# A minibinder against a Priestia filamentosa SMI1/KNR4 family protein

The target was an SMI1/KNR4 family protein from Priestia filamentosa, possibly a single domain of it. Its site spanned helix, strand and loop residues, many of them acidic. The 67-residue helical binder faced it mainly through an arginine-rich first helix.

Target sequence: MAIGNIQWCDVEEITEEEIHKVEEKLGITFPTDYREYIKKCNGGFSNKDEFYFEDGCCSVSLRNLISLHYDMLATYEDVNSYISEKVIPFMETRSGDLLCFDFRKSLTYPPIVYMDHEEEGDESLSELCNTVTELIIGLGFEKED

Starting binder: SEAEMRRLGRRIKGRGRNVIDDIRRAERAGNPRLAAQFESALARMRAATDNAELDRLIAEYEALERQ

The two are predicted to dock like this:
Amino acid sequence: MAIGNIQWCDVEEITEEEIHKVEEKLGITFPTDYREYIKKCNGGFSNKDEFYFEDGCCSVSLRNLISLHYDMLATYEDVNSYISEKVIPFMETRSGDLLCFDFRKSLTYPPIVYMDHEEEGDESLSELCNTVTELIIGLGFEKED
Amino acid sequence: SEAEMRRLGRRIKGRGRNVIDDIRRAERAGNPRLAAQFESALARMRAATDNAELDRLIAEYEALERQ
Repeated sequence: MAIGNIQWCDVEEITEEEIHKVEEKLGITFPTDYREYIKKCNGGFSNKDEFYFEDGCCSVSLRNLISLHYDMLATYEDVNSYISEKVIPFMETRSGDLLCFDFRKSLTYPPIVYMDHEEEGDESLSELCNTVTELIIGLGFEKED
Repeated sequence: SEAEMRRLGRRIKGRGRNVIDDIRRAERAGNPRLAAQFESALARMRAATDNAELDRLIAEYEALERQ
């Protein structure tokens, strides 16, 4: 399933009702663009290895959208123990780091933060971009060989 | 140290999430042998007691993932 410049593989179907149940348990409402993407690509595995930003100076190795069925609530409960409430992980990287919605900043328009899984608290978080659409469509320059 | 052990725990959990997803994908693909290999990799990571051991286990997992 292609969304943005990414071919999402091995996706899991999910219903609006299932998404709503996760939102209720987390106490948030997902951004509209993300909600539409996961209806098509829940748990999907990225075919792209690198996402570049800051004019190619930095990169992140995207792996998969976190499955709402199996993983998101458990991942949040684990991360919440040493980071913060309302920081909701939605994507895994290949390093074990996470991309999260930071609902502490805005309940309606949460920015995307990069979470360094080896750190604790606010020191683990760095702002990355404003929306999943910016992340997926605005993927940085491809790595040059 | 206590801080080093907490960091080790976070490293195990972080990479462990990748392995758990690989197990699920191998099962969905009808490849129980590969799923069992990933399950073994996860169990070994969870038993790691220092970062050097975990580094080696991560490298083994990455080699398996590339297959």

All structures and effects on binding were computational predictions, and none was measured. Each variant was made from the best design so far, called the working design, and compared with it.

## 1. R6->G and R10->Y

The binder bearing R6->G and R10->Y was predicted to bind far worse than the working design. In the first helix, R6 and R10 had formed salt bridges with target E120. R10 had also lain against target Y82 and hydrogen-bonded to the backbone of target E118 and E119. The variant could not be placed reliably, perhaps because it offered this acidic loop less positive charge.

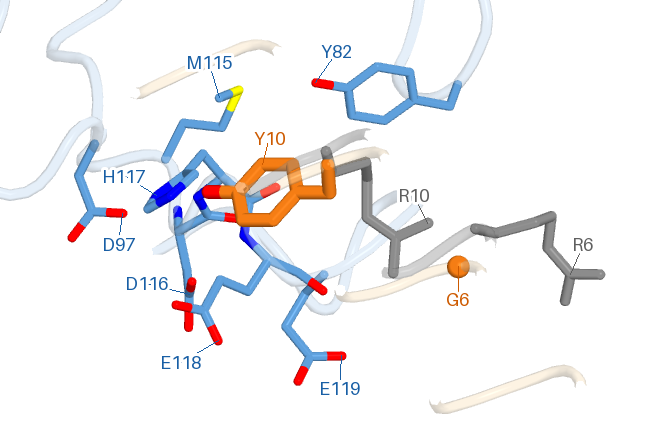
R10->Y and R6->G overlaid on the earlier pose near target Y82, E118 and E119, with old side chains gray, new ones orange and target residues blue. Throughout, dashed lines are the polar contacts of just the one model drawn; the discussion ignores those that don't recur across predictions.

## 2. N51->Q

N51->Q was a neutral change in the prediction and was not kept. Neither amide made lasting contact with the target from this position in the third helix.

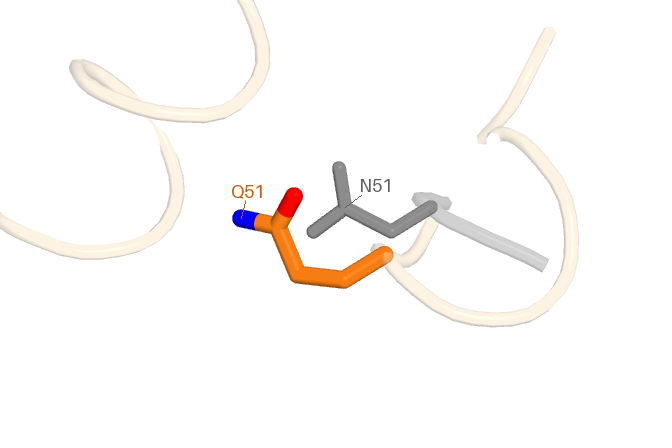
N51->Q, with no target residue near enough to draw.

## 3. G14->T

For G14->T, the computed verdict on binding was unfavorable. Glycine had only grazed target G96 and H117, whereas threonine pressed against both. Binder R10 gained a hydrogen bond to the H117 backbone but stopped packing against target E118. Binder K13 lost its salt bridge to target D78, and binder R17 its bond to the G96 backbone. The added bulk probably disturbed a close fit.

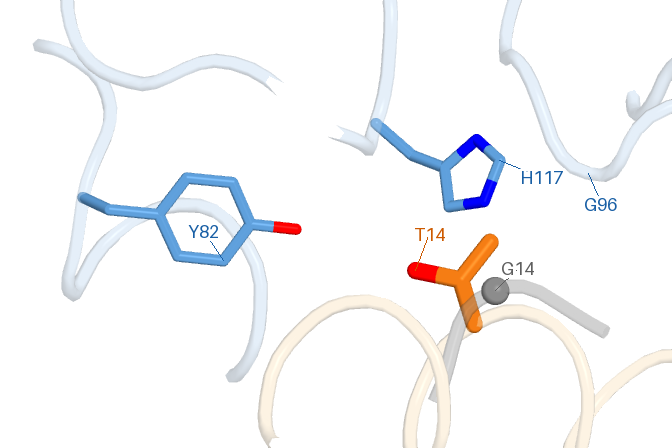
G14->T beside target Y82, G96 and H117.

## 4. R15->L

R15->L appeared to leave predicted affinity much lower. Arginine had hydrogen-bonded to the backbone of target R94 and rested against target S95. No dependable pose emerged with leucine, whose side chain cannot donate a hydrogen bond, so that link may have been an anchor.

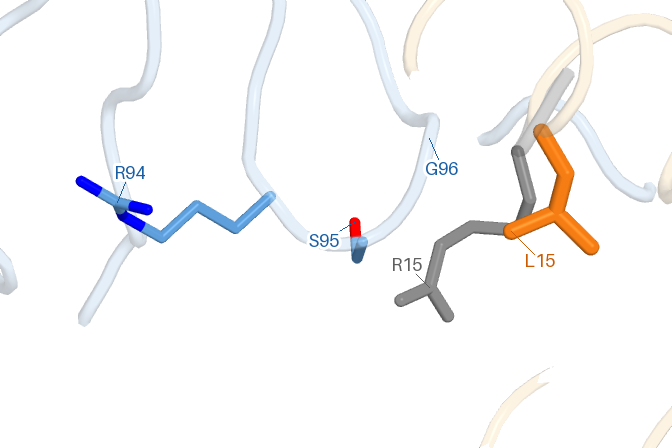
R15->L overlaid on the earlier pose, near target R94, S95 and G96.

## 5. N18->D and R25->M

Placed in the working design, N18->D and R25->M seemed highly unfavorable to modelled binding. N18 had hydrogen-bonded with target R63, E92 and T93. R25 had paired with target D10 and leaned on target F45. The variant's pose was uncertain. An acid beside E92 and the loss of D10's partner were both plausible causes.

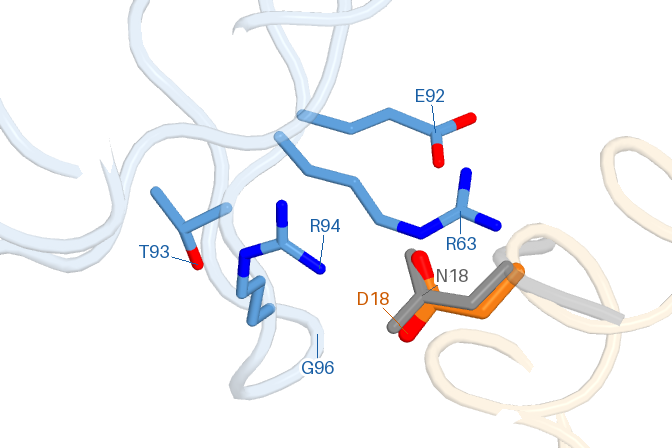
N18->D overlaid on the earlier pose, near target R63, E92 and T93.

## 6. R15->A and R17->K

The affinity of the variant with R15->A and R17->K was estimated to be far below that of the working design. Again no reliable pose was found. Alanine removed the side chain that had reached the backbone of target R94. R17 had paired with target D78 and lain against target T75 and L98. Since replacing R15 alone had already been costly, the effect of lysine remained unclear.

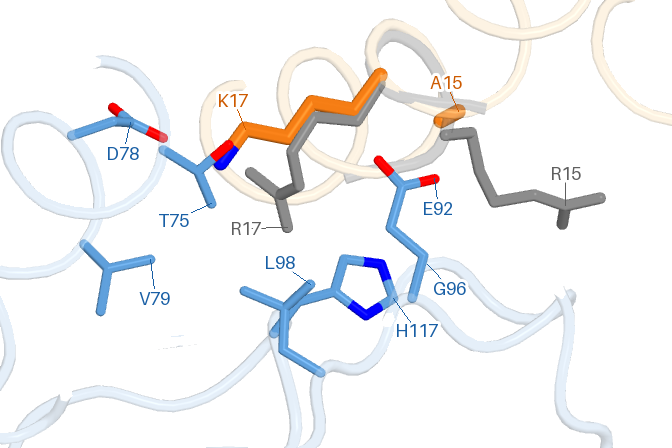
R17->K and R15->A overlaid on the earlier pose, near target T75, D78 and L98.

## 7. K13->L and Y61->F

The binder bearing K13->L and Y61->F was predicted to hold the target better than the working design, and both edits were carried forward. Leucine gave up lysine's salt bridge to target D78 and only brushed that residue. In the third helix, F61 grazed target R63 as tyrosine had. Binder D21 gained packing against target F45, while binder R17 and R25 lost hydrogen bonds to the target backbone. These contacts did not clearly explain the gain, and neither edit was tested alone.

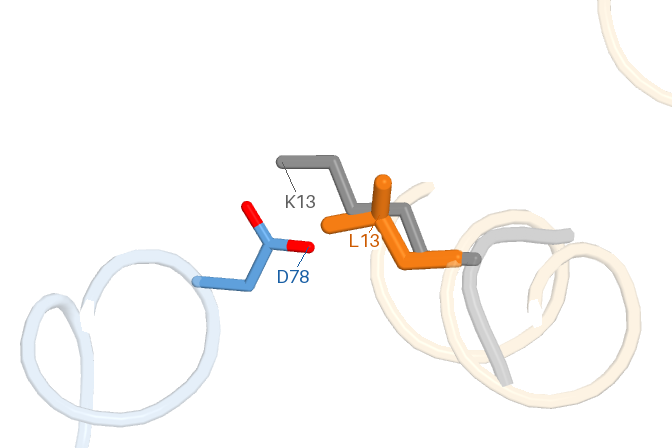
K13->L beside target D78.

## 8. D21->V

D21->V was a computed improvement and joined the working design. Aspartate, in the first helix, had formed a salt bridge with target R63 but also sat near the negative charges of target D71 and E92. Valine kept the packing against target F45 and carried no charge. Relief from repulsion apparently outweighed the lost bridge.

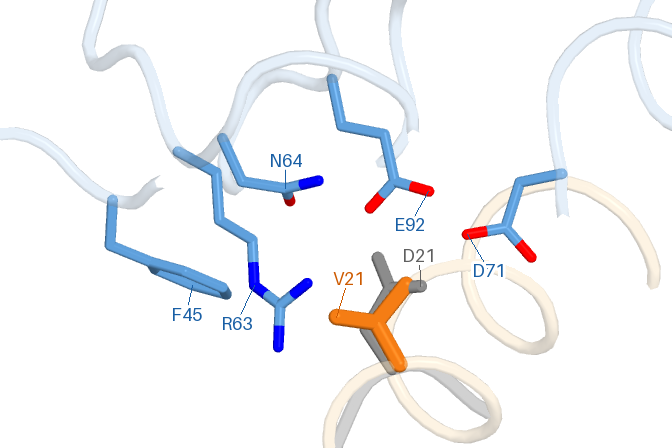
D21->V among target F45, R63, D71 and E92.

## 9. R24->L

The predicted verdict on R24->L was strongly unfavorable. Arginine had reached from the first helix to lie against target Y70 and form a salt bridge with target D71. Leucine, shorter and nonpolar, scarcely reached either, which probably accounted for the drop.

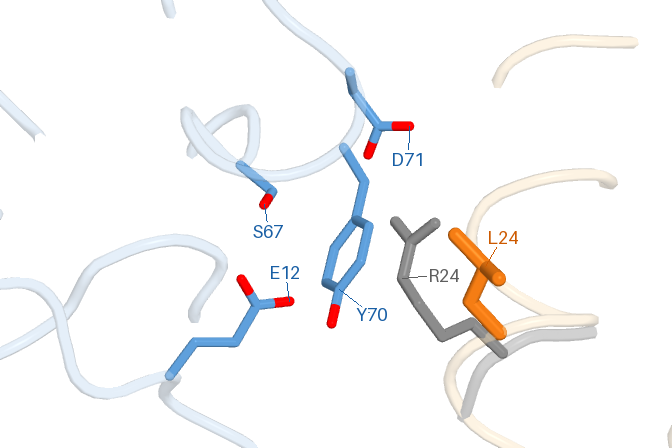
R24->L near target Y70 and D71.

## 10. R24->H

R24->H seemed to leave computed affinity lower. Histidine preserved the packing against target Y70, but a hydrogen bond replaced the salt bridge to target D71. The loss was milder than with leucine, suggesting that these contacts helped but could not make up for arginine's charge and reach.

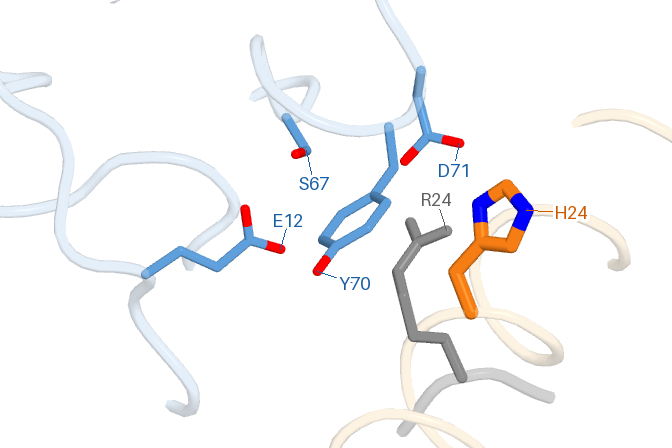
R24->H near target Y70 and D71.

## 11. R24->Q and F61->R

Together, R24->Q and F61->R appeared very unfavorable to predicted binding. Glutamine hydrogen-bonded to target D71 but lost both the salt bridge and the packing against target Y70. R61 brought a positive charge close to target R63. Either could have hurt, and new polar contacts from binder R15, N18 and E65 did not compensate.

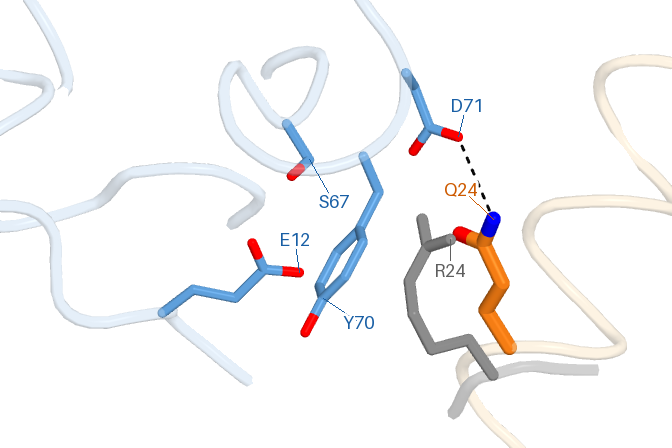
R24->Q near target Y70 and D71.

## 12. N18->Q

The N18->Q variant's affinity was estimated to be close to that of the working design, which stayed unchanged. Glutamine kept the contacts with target R63 and traded a hydrogen bond to target E92 for bonds to the backbone of target T93 and R94. Binder R17 picked up a salt bridge with E92. Either neutral amide seemed to fit here.

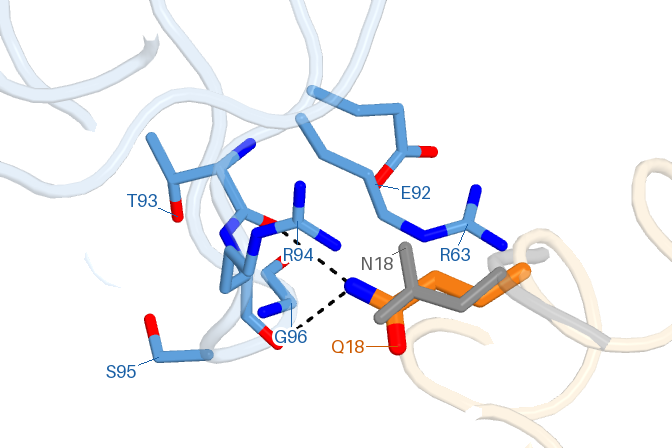
N18->Q near target R63, E92, T93 and R94.

## 13. R6->K

The binder bearing R6->K was expected to bind about as well as the working design, and the edit was not kept. Lysine retained the charge but made no persistent target contact, so arginine's salt bridge to target E120 appeared dispensable.

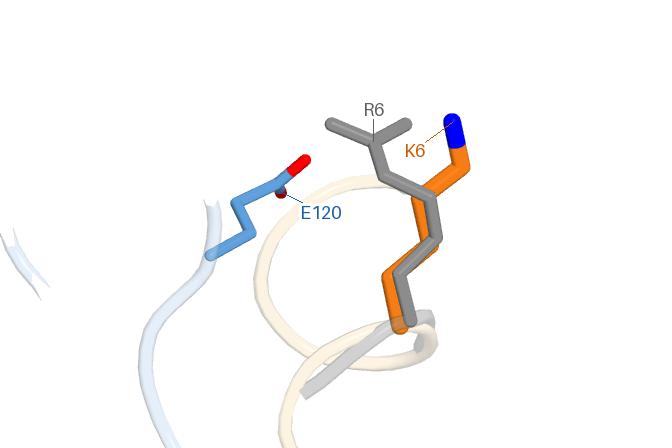
R6->K near target E120.

## 14. D22->Q and E65->A

D22->Q with E65->A was a large predicted setback. The two acids, in the first and third helices, had both formed salt bridges with target R63. Glutamine only skimmed R63, alanine made no lasting contact, and binder N18 also lost its hold on R63. Leaving that arginine without partners was the likely cause, though the edits' separate shares were unknown.

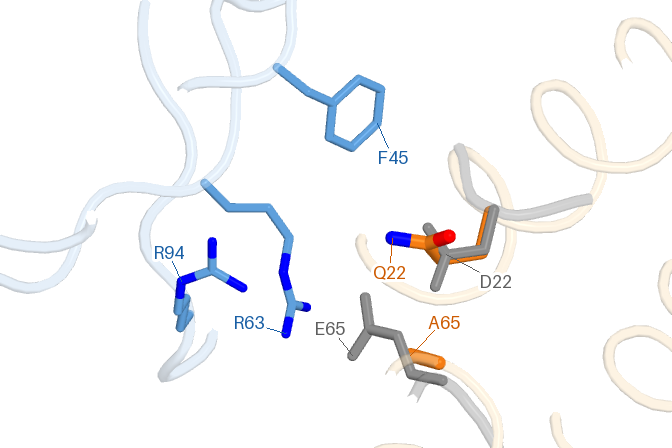
D22->Q and E65->A near target F45, R63 and R94.

## 15. G14->L and V21->D

For G14->L with V21->D, the modelled verdict was strongly unfavorable. Leucine pushed against target V79, L98 and H117, and binder R10 shifted its contacts as it had with threonine at position 14. Aspartate regained the bridge to target R63 but again sat near target D71 and E92. Earlier variants suggested that both crowding and repulsion contributed.

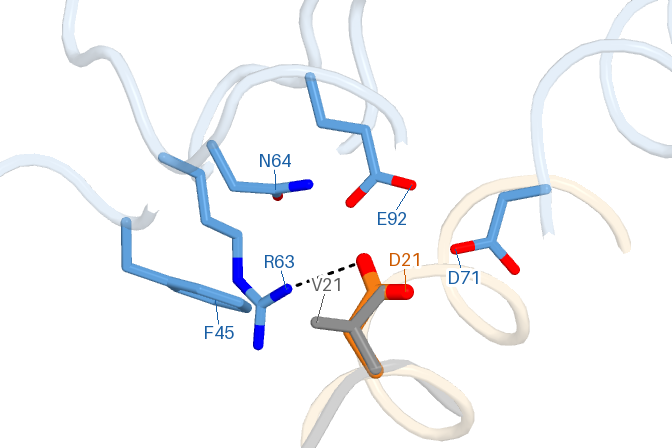
V21->D among target F45, R63, D71 and E92.

## 16. R10->L and R24->V

R10->L with R24->V appeared to leave predicted affinity far lower. Leucine still lay against target Y82, E118 and E120, but lost arginine's salt bridge and backbone hydrogen bonds. Valine made no stable target contact, and binder R15 lost its bond to target R94. Given the other results at position 24, the cost of R10->L itself could not be judged.

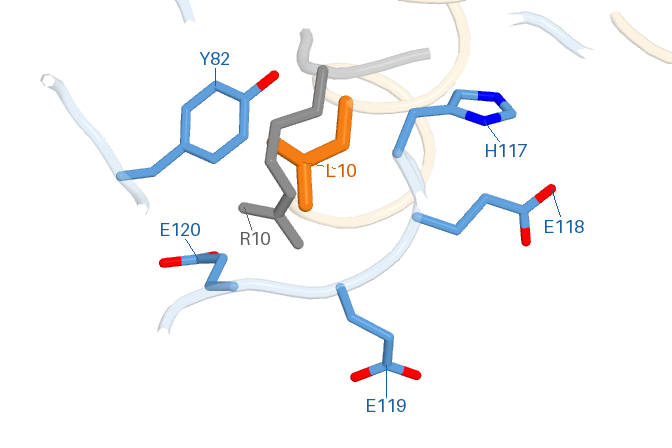
R10->L near target Y82, E118, E119 and E120.

## The final design and what the target favored

The best design was variant 8, carrying K13->L, D21->V and Y61->F. It was predicted to bind far better than the starting binder, with a confidently modelled interface.

Final binder: SEAEMRRLGRRILGRGRNVIVDIRRAERAGNPRLAAQFESALARMRAATDNAELDRLIAEFEALERQ

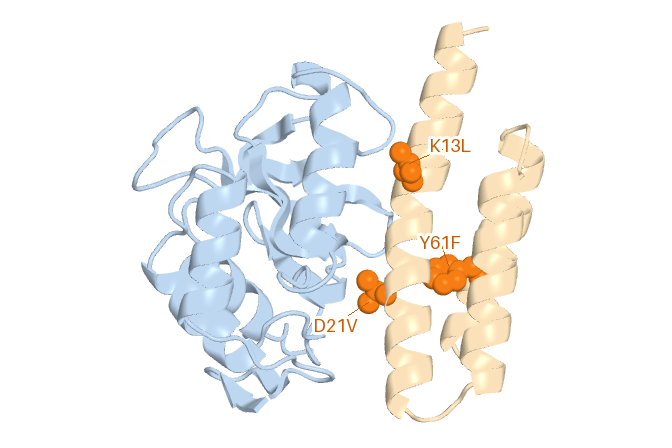
The final complex, with the target pale blue, the binder pale orange and the side chains changed from the start as orange spheres.

The predictions favored long, positive side chains along the binder's first helix. The clearest cases were R24, against target Y70 and D71, and R15, at the backbone of target R94. Binder R10, R17 and R25 also met target acids, but were only edited alongside other positions. Target R63 appeared to want acidic partners, supplied by binder D22 and E65, with a neutral amide at binder position 18.

Not every salt bridge seemed necessary, since those of binder R6, K13 and D21 could each be given up. Binder position 21 favored a small hydrophobic side chain against target F45, and position 14 favored glycine. The predictions argued against bulk at position 14, an acid near target D71 and E92, and uncharged replacements for binder R15 or R24.